Designing a minibinder for a ribonuclease P protein

The target is the ribonuclease P protein component from Bacteroidota.

Target sequence: MWIEKTIPIKMNKVSTLNRLKGKELIDALFRKGTVRRSKHLLLKVLEAKESETVLYVGVSVPKRNFKRAVDRNKIKRQLRIALKNAEENIPFSGACMLIYTGRKHPLTSELVEGVKELFGQSNSVD

Starting binder sequence: EDDDEFMRRFAELMKALVKDLVRELKQEAESGNLNEESVAEIVRDKAAEAEAAYDMMREAYRDQ

Folding the sequences together gives this model.
């Protein structure tokens, strides 16, 4: 006779990344989101309810810092790589916008460290 | 059609961002941290947010 076991599982929130789309979500993010800062990065965050499992992400590089589209697109690719490298550490769901505010071309490793720092800020206990 | 809706919604969003900017500057002043450098940083960061919002919303309206 099989006895069905329900093993207690400690549920951790793990969010899946998707591209930020949709007029309403974009409007809500920029209208109601909160800002986190690290060196050369801004993150605007709109947290969803705990039942949500997706983080919608956009990336941006200001034209005033990088006039050429080729440079902005390169940095945007680096930002997306950094987000993917930090994917397993995402502590929330909802929407966010990651903005590179530096004036020099970054190393991707610098962006990875910055993104991980931004994701960790909401976990501070003091 | 969509351009009119875009402009109306973007204008409302800009009003919200301006209110946020004013609030941030007031908080900085109350903390005793307001100076040319801190004002420039706050304004520069808000401008970057506004540019990101414009690009994202413009694309959302173009793709629809």
């Amino acid at each position: 006779m099989w006895i069905e076991k329900t093993i207690p599982i400690k549920m951790n929130k793990v969010s899946t990344l998707n591209r930020l789309k949709g007029k309403e979500l974009i409007d809500a993010l920029f209208r109601k989101g909160t800002v986190r800062r690290s060196k050369h990065l801004l993150l605007k965050v709109l947290e969803a309810k705990e039942s949500e499992t997706v983080l919608y992400v956009g990336v941006s590089v200001p034209k005033r810092n990088f006039k050429r589209a080729v440079d902005r697109n390169k940095i945007k690719r680096q930002l997306r790589i950094a987000l993917k490298n930090a994917e397993e550490n995402i502590p929330f769901s909802g929407a966010c916008m990651l903005i590179y505010t530096g004036r020099k071309h970054p190393l991707t490793s610098e962006l990875v460290e910055g993104v991980k720092e931004l994701f960790g800020q909401s976990n501070s206990v003091d | 059609e969509d351009d009119d809706e875009f402009m109306r919604r973007f204008a409302e969003l800009m009003k919200a961002l301006v209110k946020d900017l004013v609030r941030e500057l007031k908080q900085e002043a109350e903390s005793g941290n307001l100076n040319e450098e801190s004002v420039a940083e706050i304004v520069r960061d808000k401008a970057a947010e506004a540019e990101a919002a414009y690009d994202m919303m413009r694309e959302a309206y173009r793709d629809q």

All structures and changes in binding described here are computed predictions, not measurements.

Step 1. The starting binder is the first parent sequence. Its Glu51 touches target Pro62 and Lys63, Ala52 sits against target Phe30, Met97 and Ile99, and Tyr61 meets target Lys23. What does Glu51→Asp/Ala52→Leu/Tyr61→Ala, all in helix 2, do?

Result: Predicted binding is much weaker, so the parent stays. Asp51 trades a hydrogen bond to the target's Lys63 backbone for a salt bridge with Arg64, Leu52 leaves target Phe30 and Met97 for Ser60, and Ala61 hardly reaches the target. Leucine may be too large here, though its effect is not isolated.

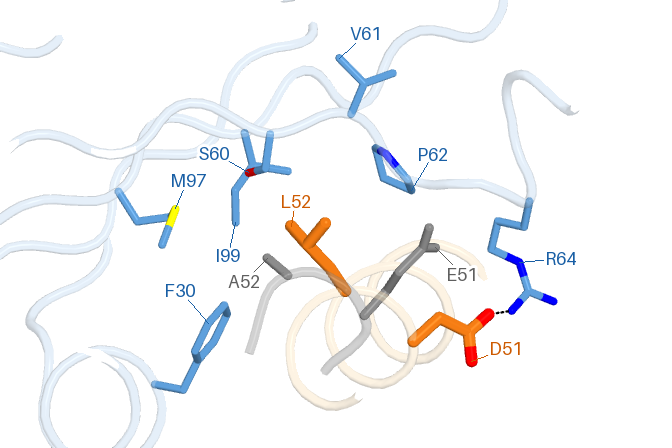
Ala52→Leu/Glu51→Asp near target Phe30, Ser60, Arg64 and Ile99, with old side chains gray, new ones orange and target residues blue. Throughout, dashed lines are the polar contacts of just the one model drawn; the discussion ignores those that don't recur across predictions.

Step 2. Binder Leu13 touches target Phe30 and Arg31, Asp45 forms a salt bridge with target Arg37, and Met56 lies against target Leu20, Ile26 and Met97. How does Leu13→Phe/Asp45→Tyr/Met56→Phe fare?

Result: The set is predicted to be neutral and is not kept. Phe56 additionally reaches target Gly58 and Val59, Tyr45 rests against target Arg37, Leu42 and Thr101, and Phe13 loses target Arg31. Added packing may offset the lost salt bridge.

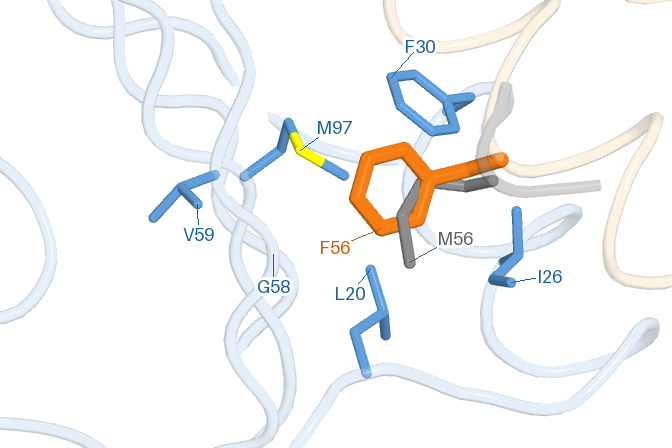
Met56→Phe among target Leu20, Ile26, Gly58, Val59 and Met97.

Step 3. Glu49, in binder helix 2, forms a salt bridge with target Lys44. What follows from Glu49→Leu?

Result: Predicted binding is about the same, and the parent stands. Leu49 lies against target Lys44 and Ile99, suggesting that nonpolar contact can stand in for the charge pair.

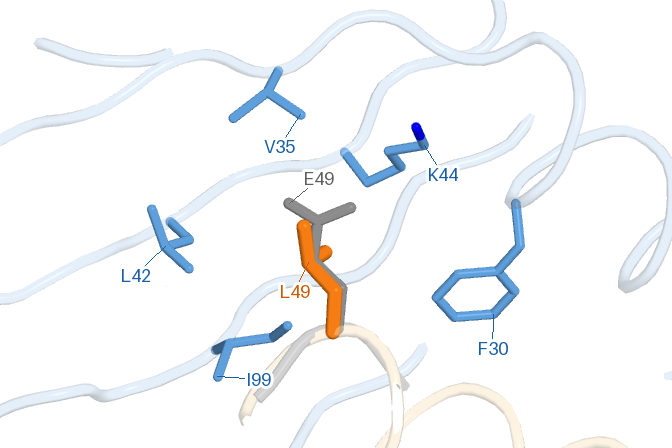
Glu49→Leu beside target Lys44 and Ile99.

Step 4. Binder Glu12 grazes target Arg31, Asp45 contacts target Arg37 and Leu42, and Met56 touches target Leu20, Ile26 and Met97. What is the effect of Glu12→Ala/Asp45→Trp/Met56→Leu?

Result: The combination is predicted to be deleterious and is dropped. Trp45 touches target Arg37 but loses the salt bridge and Leu42, while Leu56 keeps methionine's partners and adds target Phe30. The losses at position 45 are a plausible cause, though the substitutions cannot be separated.

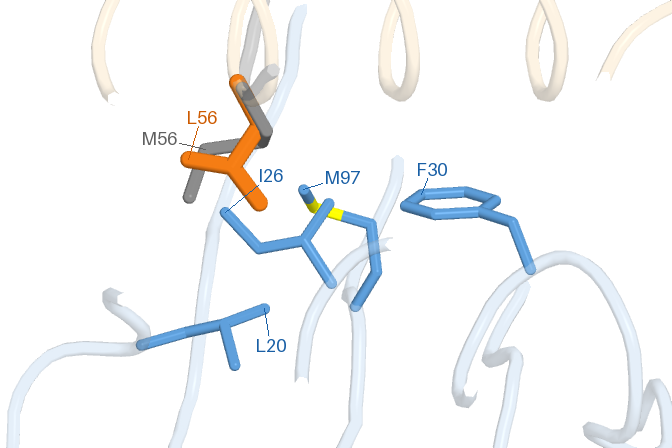
Met56→Leu among target Leu20, Ile26, Phe30 and Met97.

Step 5. Leu17, in binder helix 1, only brushes target Phe30 and Lys44. Does Leu17→Gln matter?

Result: It is predicted to be neutral, and leucine stays. Glutamine makes the same faint contacts, so this position probably contributes little.

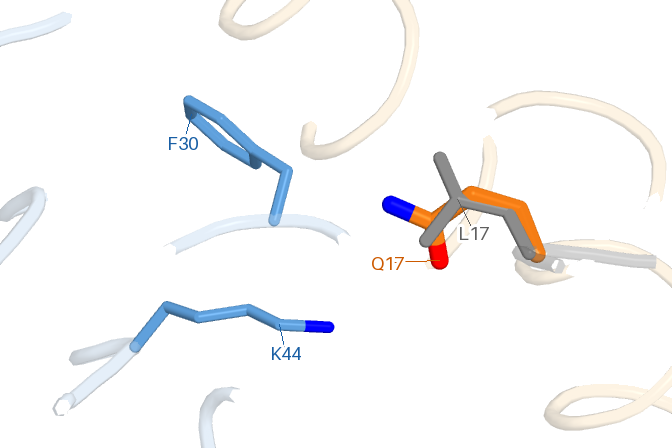
Leu17→Gln near target Phe30 and Lys44.

Step 6. Glu24, in binder helix 1, pairs with target Arg37. What happens when Glu24→Asp shortens the side chain?

Result: Predicted binding hardly moves, and the parent is retained. Asp24 still forms the salt bridge, so either acid appears able to reach.

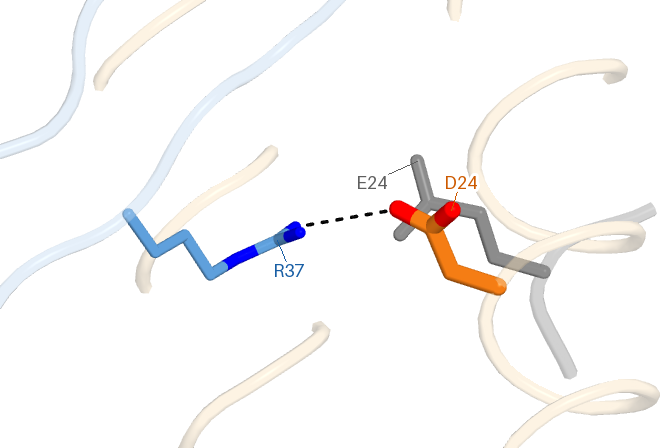
Glu24→Asp beside target Arg37.

Step 7. Ala53, in binder helix 2, rests against target Phe30. How does Ala53→Glu fare?

Result: Predicted binding is weaker, so alanine stays. Glu53 still touches target Phe30 and gains a salt bridge with Lys44, but binder Ala52 loses its Phe30 contact. Placing a charge against the ring and disturbing the nearby packing may cost more than the bridge returns.

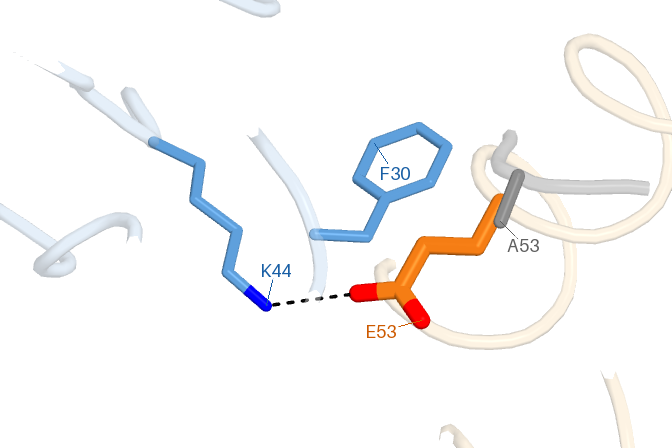
Ala53→Glu near target Phe30 and Lys44.

Step 8. Arg44, in binder helix 2, lies close to another positive charge, target Arg103. What does Arg44→Ile do?

Result: The substitution is predicted to be neutral and is not adopted. The like-charge pairing disappears, Ile44 merely skims target Arg64, and binder Asp55 gains a salt bridge with target Lys63. Any repulsion was probably mild, since long, flexible side chains can move apart.

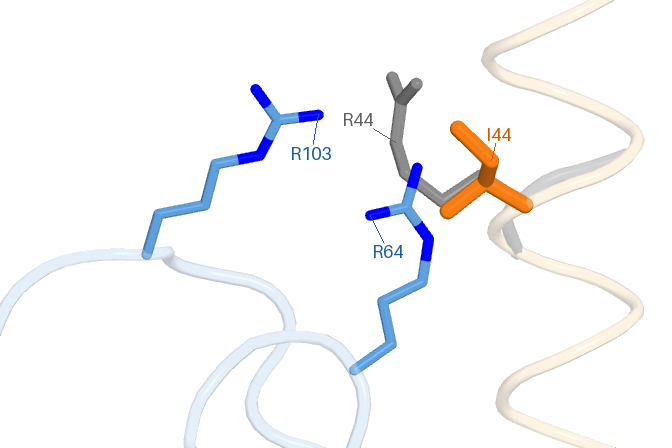
Arg44→Ile near target Arg64 and Arg103.

Step 9. Binder Leu17 lies at the fringe of target Phe30 and Lys44. What comes of Leu17→Asn?

Result: Predicted binding is essentially unchanged, as is the parent. Asn17 has no lasting target contact, while binder Met56 picks up target Phe30. Leucine's faint contacts again seem dispensable.

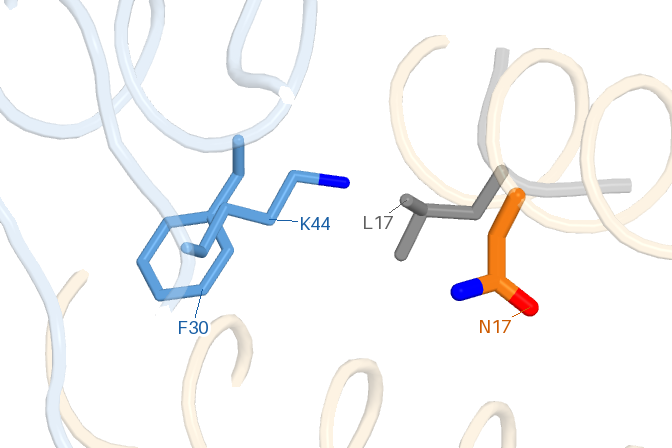
Leu17→Asn near target Phe30 and Lys44.

Step 10. Asp20, in binder helix 1, scarcely reaches target Lys44. What is the effect of Asp20→Gln?

Result: Predicted binding is stronger, and this design becomes the parent sequence. Gln20 hydrogen-bonds to target Lys44 and to the backbone of Phe30 and Arg31. Elsewhere, binder Asp55 pairs with target Lys63, and binder Met57 meets target Asp27. Glutamine is longer than aspartate and can donate hydrogen bonds as well as accept them, which probably lets it engage the backbone.

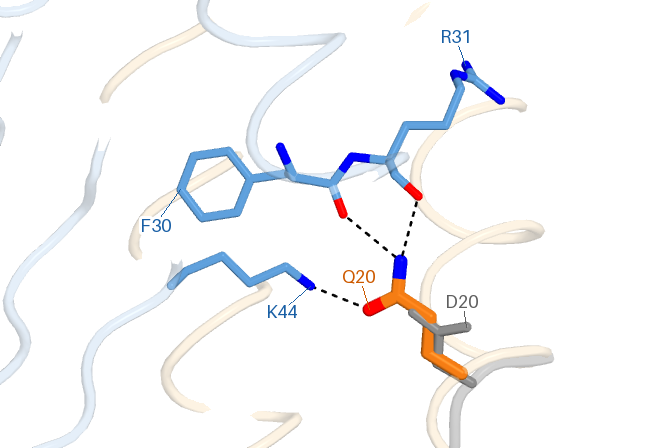
Asp20→Gln beside target Phe30, Arg31 and Lys44.

Step 11. Binder Lys19 and Ala29, in helix 1, have no consistent target contact, and Ala47, in helix 2, grazes target Arg64. What does Lys19→Glu/Ala29→Arg/Ala47→Met do?

Result: The set is predicted to be neutral and is left behind. Binder Leu17 settles against target Phe30, but the substituted residues engage the target no more than before, which likely explains the outcome.

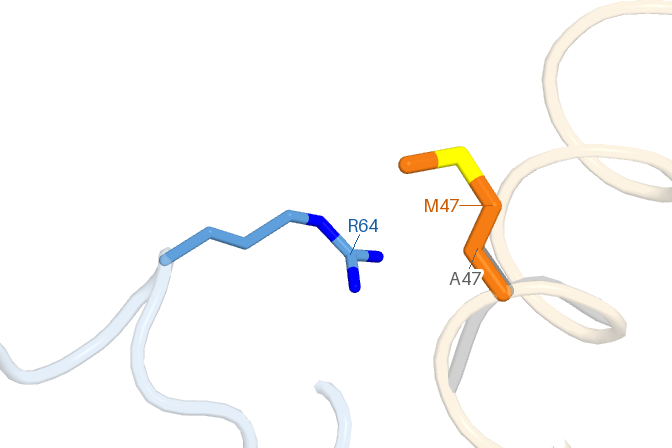
Ala47→Met near target Arg64.

Step 12. Binder Ala48 brushes target Pro62 and Ile99, Glu51 holds target Pro62 and Lys63, and Ala53 touches target Phe30. How does Ala48→Met/Glu51→Met/Ala53→Trp fare?

Result: Predicted binding stays level, and the parent is kept. Met48 contacts target Pro62 and Thr101, and Trp53 keeps target Phe30 while hydrogen-bonding to Asp27. However, Met51 leaves the target and binder Asp55 loses its salt bridge, so gains and losses may cancel.

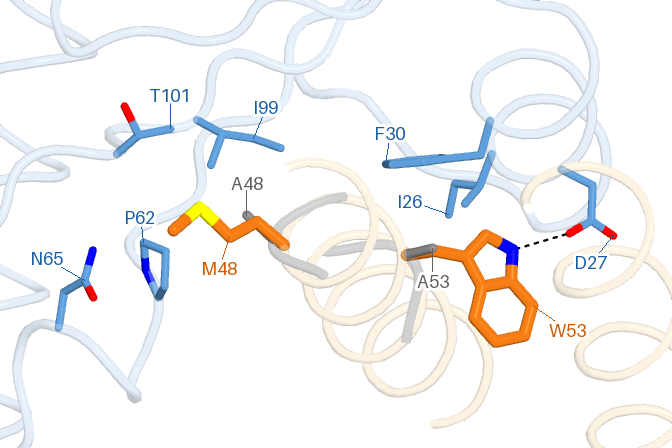
Ala48→Met/Ala53→Trp near target Asp27, Phe30, Pro62 and Thr101.

Step 13. In this parent, Arg44 lies against target Arg64, Glu49 touches target Leu42 and pairs with Lys44, and Met57 contacts target Ile26 and Asp27. What follows from Arg44→Tyr/Glu49→Lys/Met57→Ile?

Result: The set is predicted to be strongly deleterious and is discarded. No reliable bound arrangement emerges, so contacts cannot explain the loss. Repulsion between binder Lys49 and target Lys44 is one possibility.

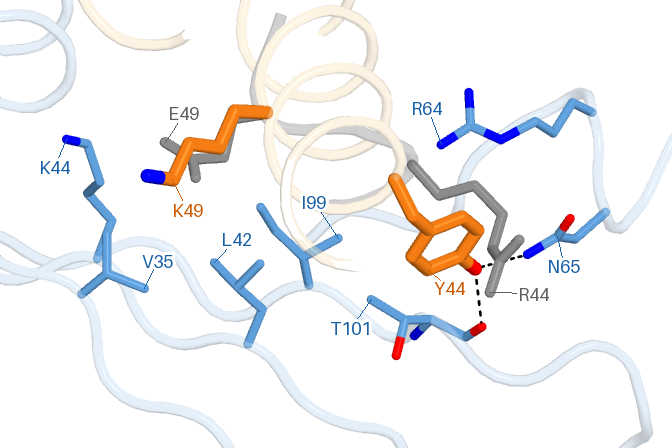
Glu49→Lys/Arg44→Tyr with target Leu42, Lys44 and Arg64.

Step 14. Arg9, in binder helix 1, forms salt bridges with target Glu24 and Asp27. Does Arg9→Gln matter?

Result: Little changes in predicted binding, and arginine stays. Gln9 only skims target Asp27 and binder Asp55 loses its bridge, while binder Gln64 gains a hydrogen bond to target Lys23. The lost bridges may be worth little because water competes for their charges.

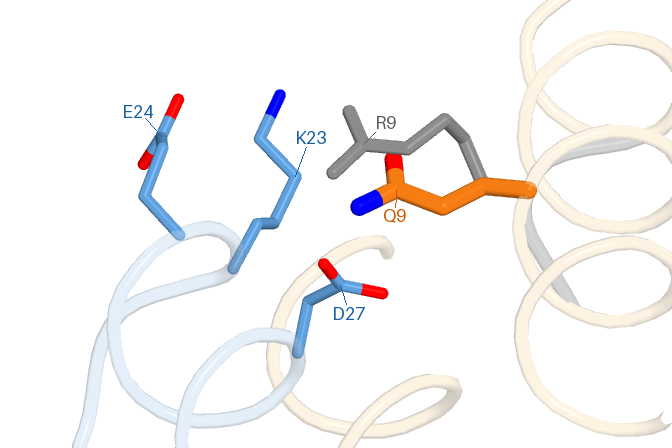
Arg9→Gln near target Lys23, Glu24 and Asp27.

Step 15. Binder Arg44 meets target Arg64, Glu51 contacts target Pro62 and Lys63, and Ala52 sits against target Phe30, Met97 and Ile99. What does Arg44→Glu/Glu51→Arg/Ala52→Arg do?

Result: Predicted binding is far weaker, so the parent stands. Glu44 hardly touches target Arg64, Arg51 loses hold of the target, and Arg52 exchanges target Ile99 for Ser60. A long, charged residue probably suits alanine's hydrophobic site poorly, though the charge reversals may contribute.

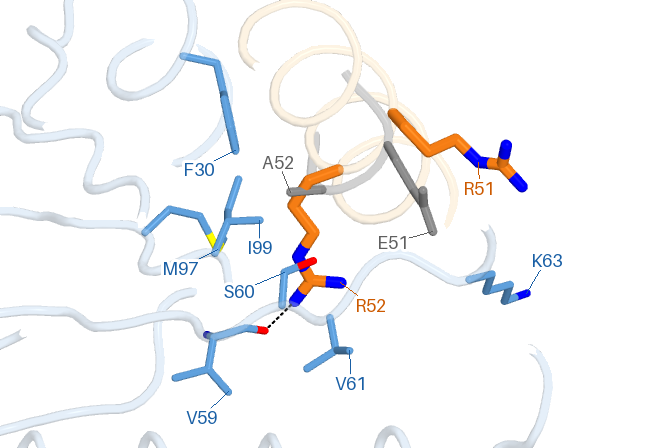
Ala52→Arg/Glu51→Arg near target Phe30, Ser60, Lys63 and Met97.

Step 16. Binder Leu17 grazes target Phe30 and Lys44, while binder Asp45 and Glu49 pair with target Arg37 and Lys44, respectively. What comes of Leu17→Met/Asp45→Ser/Glu49→Arg?

Result: This combination is predicted to be strongly deleterious and is dropped. Met17 makes no stable contact, and Ser45 hydrogen-bonds to target Arg37. Arg49 touches target Val35 and Leu42 but sits near the positive Arg37 and Lys44, and binder Gln20 loses its hydrogen bonds. Repulsion at position 49 would fit both this step and step 13.

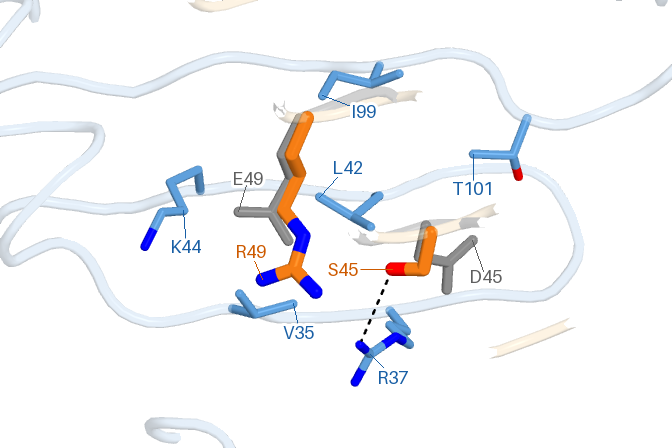
Glu49→Arg/Asp45→Ser near target Val35, Arg37, Leu42 and Lys44.

Step 17. Binder Ala47 brushes target Arg64, Ala48 skims target Pro62 and Ile99, and Ala52 rests against target Phe30, Met97 and Ile99. How does Ala47→Tyr/Ala48→Ile/Ala52→Met fare?

Result: Predicted binding is much weaker, and the alanines stay. Tyr47 meets target Arg64, Ile48 meets target Pro62 and Thr101, and Met52 leaves target Met97 and extends to Ser60, Val61 and Pro62. Binder Glu51 gives up target Pro62 and Lys63 for Arg64. Despite the added contacts, bulk at position 52 may disturb how the helix sits, as suspected in step 1.

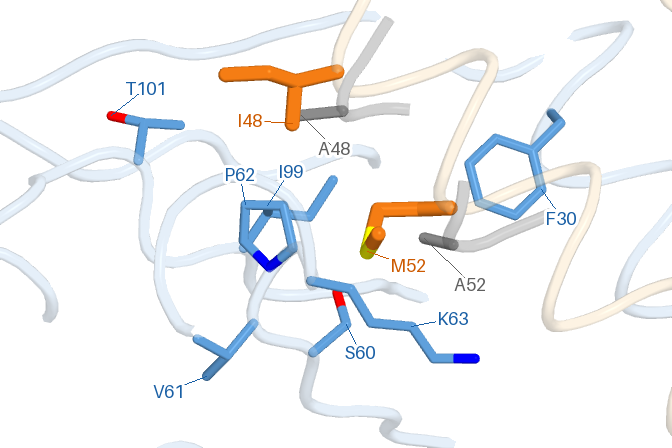
Ala52→Met/Ala48→Ile near target Phe30, Ser60, Pro62 and Thr101.

Step 18. Binder Leu13 touches target Phe30 and Arg31, Ala53 also meets target Phe30, and Met57 contacts target Ile26 and Asp27. What is the effect of Leu13→Met/Ala53→Leu/Met57→Arg?

Result: The set is predicted to be deleterious and is not kept. Each position retains its partners, Met13 adds target Asp27, and Arg57 touches target Lys23 and forms a salt bridge with Asp27. Binder Ala60 loses target Lys23, but the contacts do not clearly explain the decline.

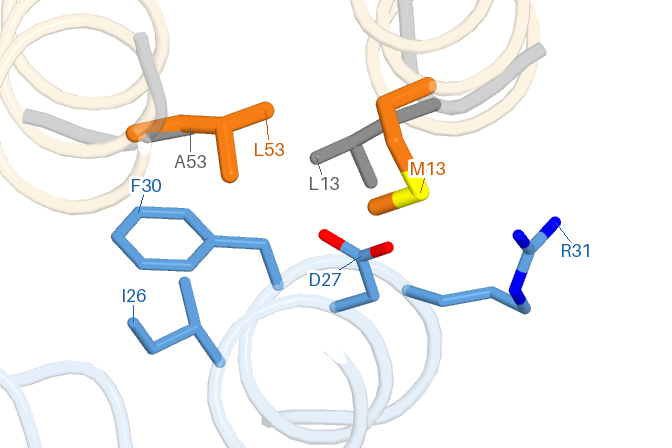
Leu13→Met/Ala53→Leu near target Asp27, Phe30 and Arg31.

Step 19. Binder Lys46 is near the like charge of target Lys44, Glu49 contacts target Leu42 and Lys44, and Met56 lies against target Leu20, Ile26 and Met97. What does Lys46→Arg/Glu49→Ile/Met56→Tyr do?

Result: The combination is predicted to be beneficial and becomes the parent sequence. Ile49 replaces a salt bridge with packing against target Phe30, Val35, Leu42, Lys44 and Ile99. Tyr56 keeps methionine's partners, adds target Gly58 and hydrogen-bonds to the Val59 backbone, which phenylalanine's side chain could not do in step 2. Arg46 still faces a positive charge, now target Arg37. Ile49 and Tyr56 are thus plausible contributors, but neither is tested alone.

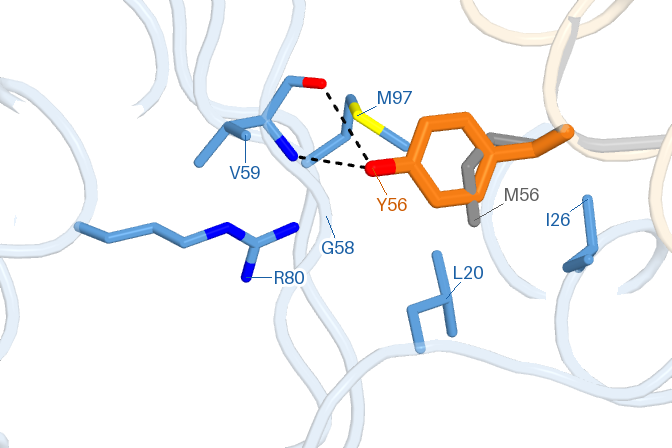
Met56→Tyr among target Leu20, Ile26, Gly58, Val59 and Met97.

The best design overall carries Asp20→Gln/Lys46→Arg/Glu49→Ile/Met56→Tyr. Its predicted binding is far stronger than that of the starting binder, and its interface is modelled with confidence.

Final binder sequence: EDDDEFMRRFAELMKALVKQLVRELKQEAESGNLNEESVAEIVRDRAAIAEAAYDYMREAYRDQ

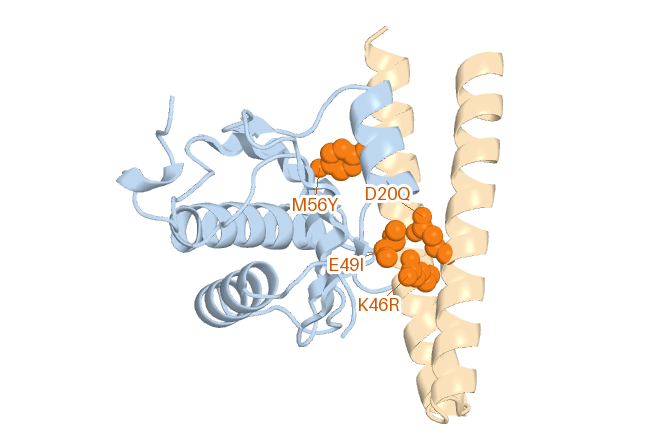
The final complex, with the target pale blue, the binder pale orange and side chains that differ from the start as orange spheres.

For this target, the predictions favor a hydrophobic face on binder helix 2, carried by positions 49, 52, 53 and 56 and set against target Ile26, Phe30, Met97 and Ile99. The favored combination has a branched nonpolar residue at 49, alanines at 52 and 53, and a tyrosine at 56 whose hydroxyl can reach the target backbone. On helix 1, Leu13 also covers target Phe30, and glutamine at 20 supplies backbone hydrogen bonds. Asp20→Gln is the only substitution predicted to be beneficial on its own.

Around this core, binder acids at 24 and 45 pair with target Arg37, and those at 51 and 55 with target Lys63. Binder positions 9, 17 and 44 tolerate the single substitutions tried.

The predictions argue against glutamate at 53, positive charge at 49 and bulky residues at 52. The latter two lessons come from combined substitutions, but every design with either feature has much weaker predicted binding, even when it gains new contacts.